User: The target is a 4-vinyl reductase 4VR domain-containing protein: MGKNGSGEEKEFLMWDAIFSIEEGRRKLGEEMPVAFYRMFEYSIRDTLIEMVGKERMIQIFRTAGEKAGREFYQRNLDGSLMLNDFLGQLQQKLLDYKVGMLRVEKFDVQTGHAVLTVGEDLDCSGFPDFGETVCNYDEGFIAGILKAYTQKEYVVTEIDCWANGSDVCRFDARVLKEG

The starting minibinder is: QTIYFNQPTLEELIEWARADERRARRDGTAEARRRAERRRRKRLRRLAQYGGDVELVAAYVRYYVARFGGLDPELAAAVRAFLARNDYPALDLQ

Computed backbone of the complex, before any changes:
Amino acid sequence: MGKNGSGEEKEFLMWDAIFSIEEGRRKLGEEMPVAFYRMFEYSIRDTLIEMVGKERMIQIFRTAGEKAGREFYQRNLDGSLMLNDFLGQLQQKLLDYKVGMLRVEKFDVQTGHAVLTVGEDLDCSGFPDFGETVCNYDEGFIAGILKAYTQKEYVVTEIDCWANGSDVCRFDARVLKEG
Amino acid sequence: QTIYFNQPTLEELIEWARADERRARRDGTAEARRRAERRRRKRLRRLAQYGGDVELVAAYVRYYVARFGGLDPELAAAVRAFLARNDYPALDLQ
Repeated sequence: MGKNGSGEEKEFLMWDAIFSIEEGRRKLGEEMPVAFYRMFEYSIRDTLIEMVGKERMIQIFRTAGEKAGREFYQRNLDGSLMLNDFLGQLQQKLLDYKVGMLRVEKFDVQTGHAVLTVGEDLDCSGFPDFGETVCNYDEGFIAGILKAYTQKEYVVTEIDCWANGSDVCRFDARVLKEG
Repeated sequence: QTIYFNQPTLEELIEWARADERRARRDGTAEARRRAERRRRKRLRRLAQYGGDVELVAAYVRYYVARFGGLDPELAAAVRAFLARNDYPALDLQ
């Protein structure tokens, strides 16, 4: 057990490391099958439910998603763009990474309330109807991006999912208010 | 001010409904037909909740009623409320 620098230094090194792909994967490239990505995500999800319960699993995935969303924003998105142009950039980046096809059903600029959909969502598209939503990482991811862009804390909740009988993931995003 | 981004076209909405129908026909089971019905009802309900283009939503509602029949009371109420708050004339939902 070595004594390391601050946790911030460790976190910074981890993010830089995960994007260092090209030198190490000269033959296999940057892509992998969707099912293999899902095997990792959902085996962890199941394990967390067993170890700490469903409520804690959701909190963990939302927190992890928020960290990833913040990093995604820093590496890929231009916060100086006006909202519509920012959303267009976000849409294109999500397509480039094959995460999904973004649409915004509403974004009320005065209240911050937004309803977003992600078509062909990487996490769940094609799932049978399990009677519940499952995209808790996406909830955090969107919240992290919106927080970085708006400088306001967000709560994001998936309200439609392939897993609850829909054919698109729909997220209700609201500014968190203390009061 | 409300921003809308990458809203579906009428053609897309119709194609999604037709694709659901085709999948249910290929499957052939009552369960598949009920699943397709639930999905298209939810899509219309979400349009009534969040649709940003009243002319688009109205056009899709007319298509939906013509193709799938009259709306149940809950869905009809949602559509009527949407049309009213957008100052759009009432439609025949039966």

Where do they meet?

Expert: The binder's first strand pairs with the target's backbone at V104, F107 and V109, beside a target helix bearing L83 and L87. The binder's first two helices face a charged surface that includes target R103, D160 and D167. All structures and binding effects here are computed, not measured.

User: Binder N6, in the loop after that strand, hydrogen-bonds to the backbone of target L102 and touches R103. Is the N6G mutant a stronger or weaker binder than the start?

Expert: Far stronger, by prediction, so it becomes the running best. G6 keeps a backbone hydrogen bond to target R103 but loses the side-chain contacts. Binder R39 gains a salt bridge to target D167, and binder K42 a hydrogen bond to target N164. Glycine's flexibility may let the helices settle better.

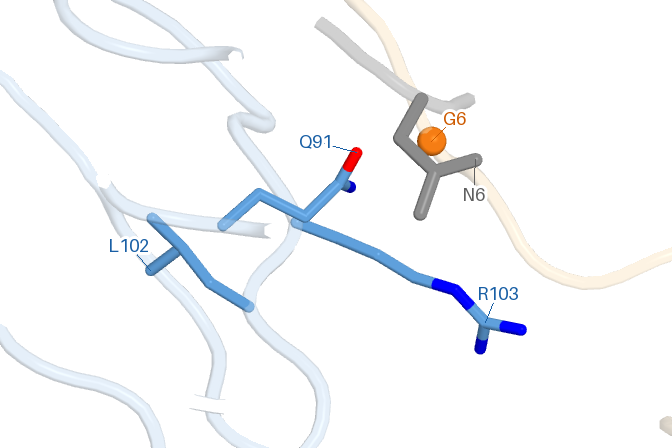
N6G is shown with the old side chain gray, the new residue orange, and target Q91, L102 and R103 blue. The close-ups each come from a single predicted structure, whose polar contacts are dashed; the text goes by what most predictions agree on, which may be fewer bonds.

User: Binder F5, on the strand, rests against target L87 and V104. Does F5L undermine what the running best does well?

Expert: Yes, predicted binding weakens. Leucine keeps those contacts and adds target Q91, so the contacts alone don't explain the loss.

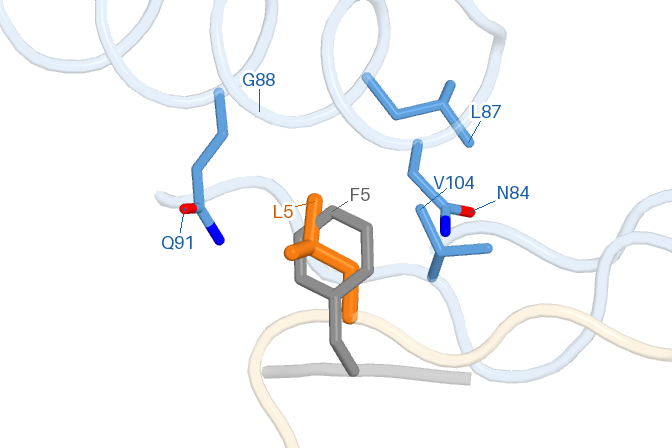
F5L is shown with target L87, Q91 and V104.

User: Strand residue I3 touches target L83, N84 and V109. Should the I3F mutant bind worse?

Expert: No, it is expected to bind about the same, and I3 stays. Phenylalanine keeps the backbone pairing and lies against target N84, L87, V104 and F107, apparently trading one set of largely hydrophobic contacts for another.

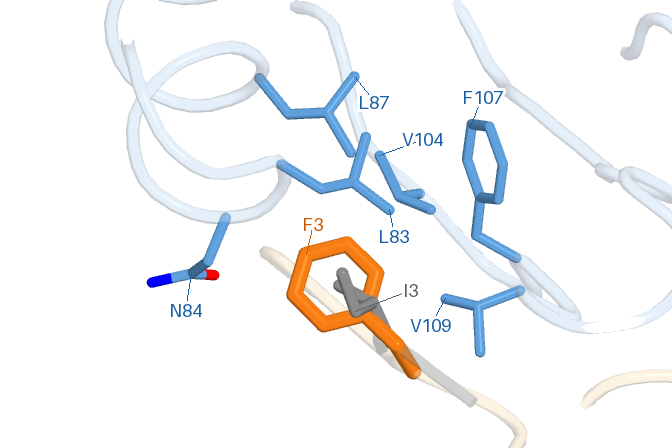
I3F is shown with target L83, N84, L87, V104, F107 and V109.

User: Binder K42, in the second helix, forms a salt bridge with target D160 and hydrogen bonds with N164 and S166. Does K42T reduce affinity?

Expert: Yes, modelled affinity decreases. Threonine only grazes target D160 and S166, probably lacking the reach and charge this polar patch calls for.

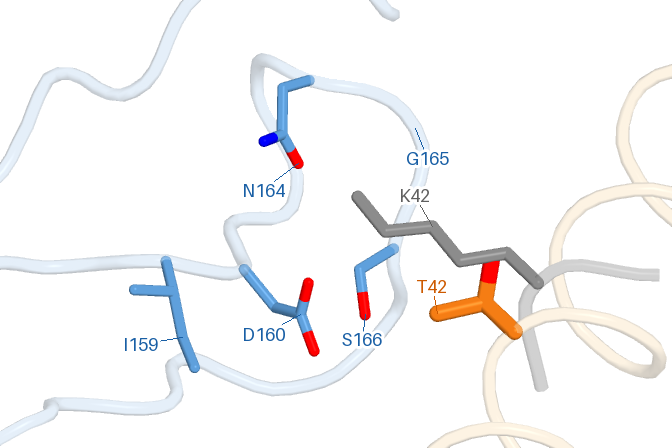
K42T is shown with target D160, N164 and S166.

User: Binder V54, in the third helix, has no lasting target contact. How does V54P alter the interaction?

Expert: The predicted interaction is enhanced, and V54P joins N6G in the running best. Proline makes no stable contact either. Binder R43 now presses against target D167, while binder G6 and P8 loosen from target R103. The benefit may be indirect, but its cause is unclear.

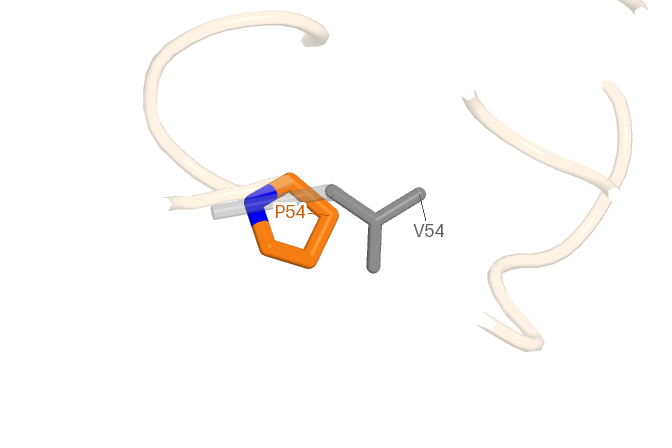
V54P is shown with no target residue near enough to draw.

User: Binder F5 now touches target L87, G88, Q91 and V104, and loop residue P8 brushes target R103. In the second helix, R39 contacts target W162, G165 and S166 and pairs with D167. Is F5V+P8W+R39N stronger or weaker than the running best?

Expert: Far weaker, by prediction. V5 retains only target L87 and V104, W8 leans on target R103, and N39 touches target S166 with no salt bridge. Reduced packing and lost charge could both matter, but no single change can be blamed.

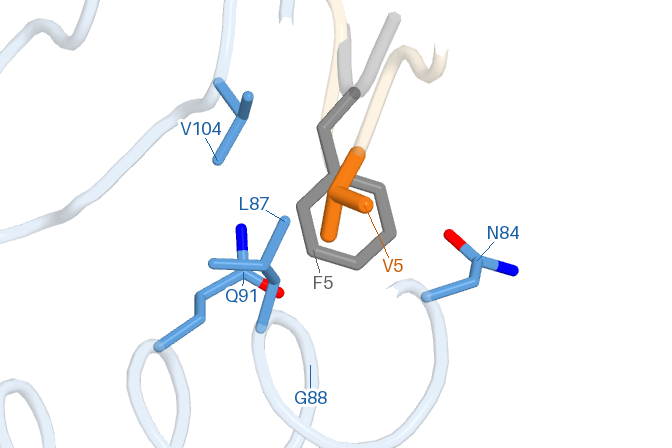
F5V is shown with target L87, G88, Q91 and V104.

User: Does K42L, replacing the lysine that bonds to target D160, N164 and S166, undermine the running best?

Expert: Yes, predicted binding falls sharply. Leucine merely rests against target S166, and binder R39 loses its salt bridge to target D167, as with threonine. Both replacements suggest that lysine's charged tip anchors this region.

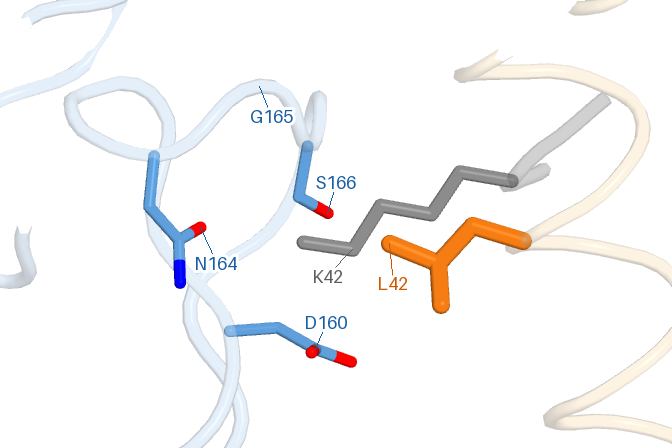
K42L is shown with target D160, N164 and S166.

User: Binder F5 sits against the patch around target L87. In the second helix, R43 pairs with target D167, and Y50 touches target E105, V115 and R170. Should F5E+R43H+Y50W bind worse?

Expert: Yes, it is predicted to bind far worse. The mutant cannot be placed reliably, so its contacts are unknown. A charge on a hydrophobic patch, a lost salt bridge and a bulkier ring are all plausible causes that cannot be separated here.

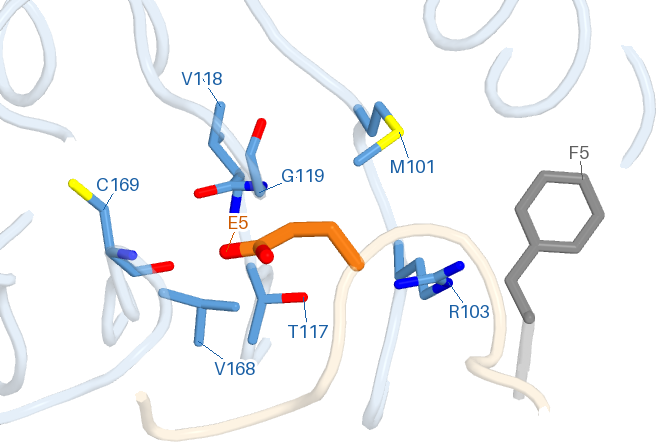
F5E is shown with the mutant laid onto the earlier design's pose, near target M101, R103, T117 and V168.

User: Binder A17, in the first helix, makes no consistent target contact. Does A17D reduce affinity?

Expert: No, computed affinity seems steady, and A17 stays. Aspartate doesn't engage the target either, which probably explains the tolerance.

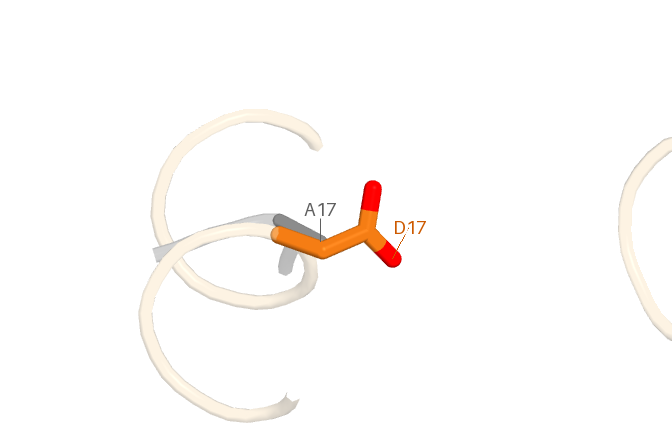
A17D is shown with no target residue within drawing range.

User: Binder Y50 lies against target E105, V115 and R170. How does Y50F alter the interaction?

Expert: The modelled interaction is greatly diminished. Phenylalanine keeps those neighbours and adds target I159, so the contacts offer no explanation. Tyrosine's hydroxyl may suit the charged surroundings, though no specific hydrogen bond is evident.

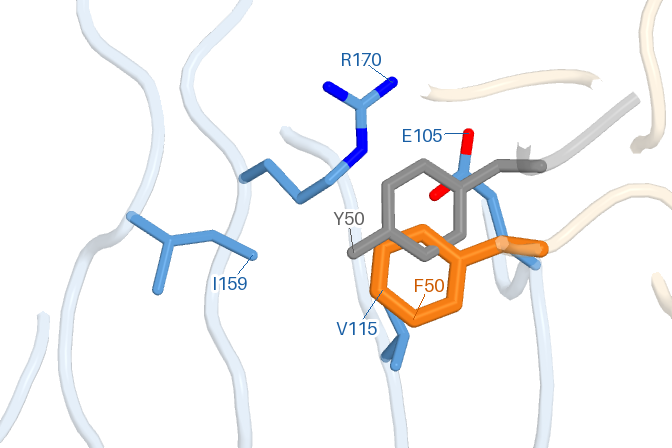
Y50F is shown with target E105, V115, I159 and R170.

User: Binder E12, in the first helix, forms a salt bridge with target R103. Is E12S stronger or weaker than the running best?

Expert: Far weaker in the predictions, with no dependable binding arrangement. Short, neutral serine cannot replace that charge pair, which may help orient the helix.

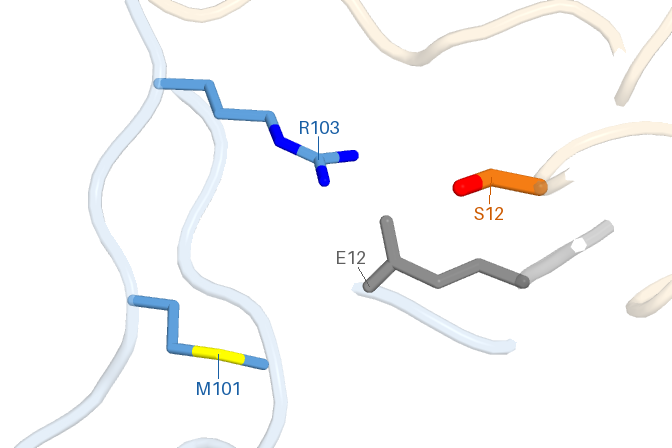
E12S is shown with target M101 and R103.

User: Binder W16, on the same helix, leans on target D167. Does W16H undermine the running best?

Expert: Yes, it severely undermines predicted binding. Histidine hardly reaches target D167, and binder R39 loses its salt bridge there. The larger tryptophan ring may brace this part of the interface.

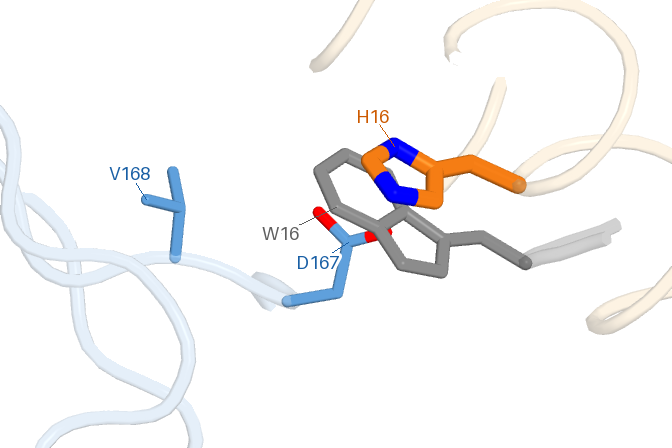
W16H is shown with target D167 and V168.

User: On the binder's strand, T2 touches target K106, and F5 touches target L87, G88, Q91 and V104. Binder P8 skims target R103. Should T2I+F5L+P8V bind worse?

Expert: No, it is expected to bind better, and all three changes enter the running best. I2 contacts target D108 as well as K106, L5 keeps its neighbours except target G88, and V8 still only skims target R103. Since F5L alone was unfavorable earlier, the gain may come from the other changes or from the new context, which includes P54.

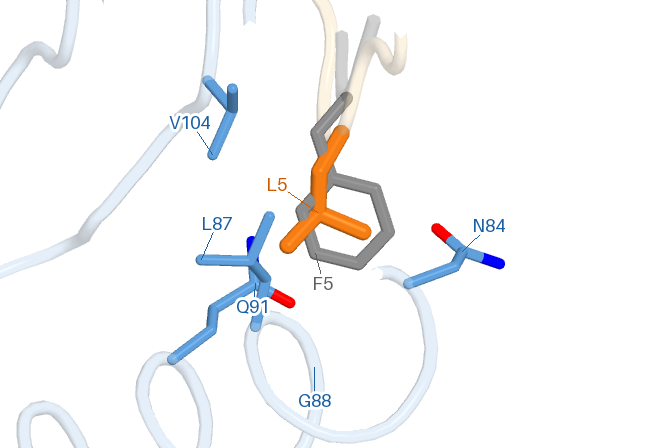
F5L is shown with target L87, G88, Q91 and V104.

User: Binder G6 makes only glancing contact with target Q91, R103 and V104. Does G6W reduce affinity?

Expert: Yes, predicted affinity decreases. Tryptophan spreads over target L87, G88, Q91, R103 and V104, while binder L5 loses target Q91. The added packing apparently fails to make up for glycine's backbone freedom.

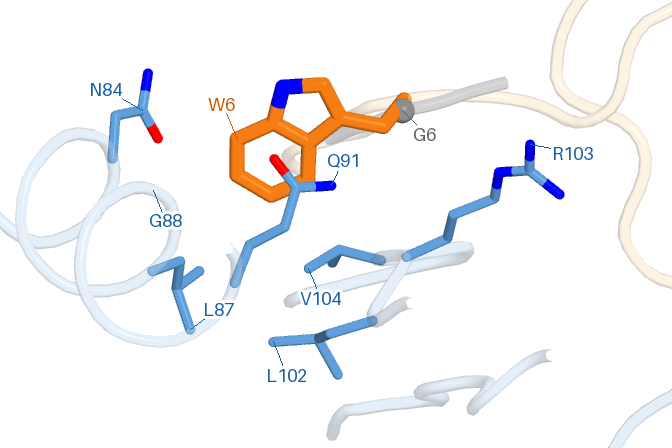
G6W is shown with target L87, G88, Q91, R103 and V104.

User: Binder I2 touches target K106 and D108, while binder G6 and V8 both graze target R103. How does I2T+G6N+V8R alter the interaction?

Expert: The computed interaction is greatly diminished. T2 loses target D108, and N6 hydrogen-bonds to target Q91. R8 gains a salt bridge to target E105 and a hydrogen bond to T117, but sits near the target's positive R103 and R170. Repulsion, lost packing and a stiffer loop may all contribute.

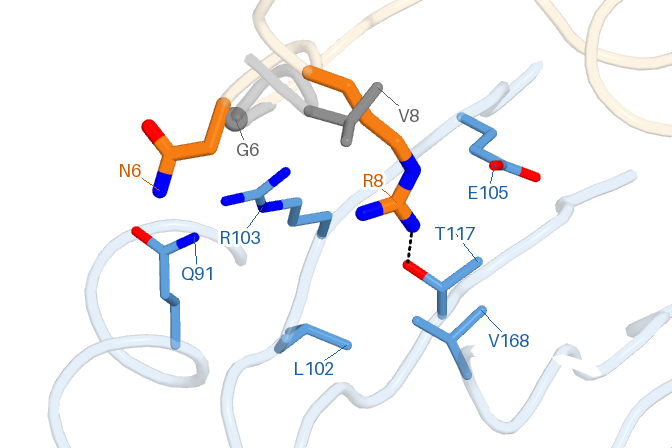
V8R and G6N are shown with target Q91, R103, E105 and T117.

User: Which design is best overall?

Expert: The one carrying T2I+F5L+N6G+P8V+V54P, predicted to bind far better than the start, with a confidently modelled interface. Its sequence is: QIIYLGQVTLEELIEWARADERRARRDGTAEARRRAERRRRKRLRRLAQYGGDPELVAAYVRYYVARFGGLDPELAAAVRAFLARNDYPALDLQ

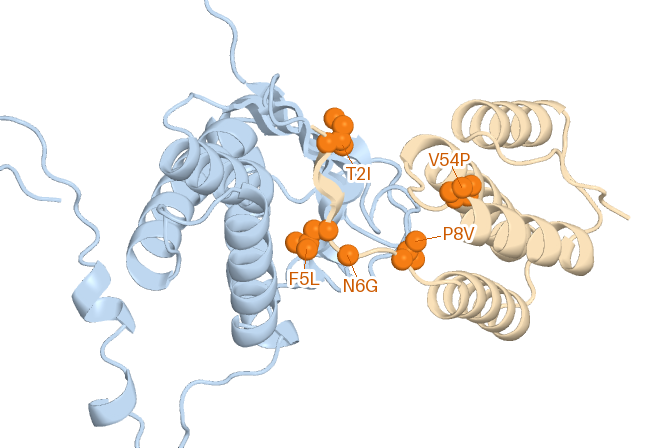
The final complex is shown with the target pale blue, the binder pale orange, and side chains that differ from the start as orange spheres.

User: What does this target want from a binder?

Expert: The predictions favor a strand paired with the target's backbone and carrying hydrophobic side chains: isoleucine or phenylalanine at position 3, and at position 5 either phenylalanine or, alongside I2 and V8, leucine. They also favor glycine at 6, just after the strand, and proline at 54, away from the interface.

On the helices, they favor E12 opposite target R103, K42 reaching target D160, N164 and S166, a large ring at W16, and Y50 with its hydroxyl. Binder R39, R43 and R46 complement the target's acidic D160 and D167, though none is changed in isolation.

They argue against removing the charge at binder position 12 or 42, shrinking W16, or putting asparagine or tryptophan at 6. Charges at 5 and 8 also look risky, though that evidence comes only from combined changes.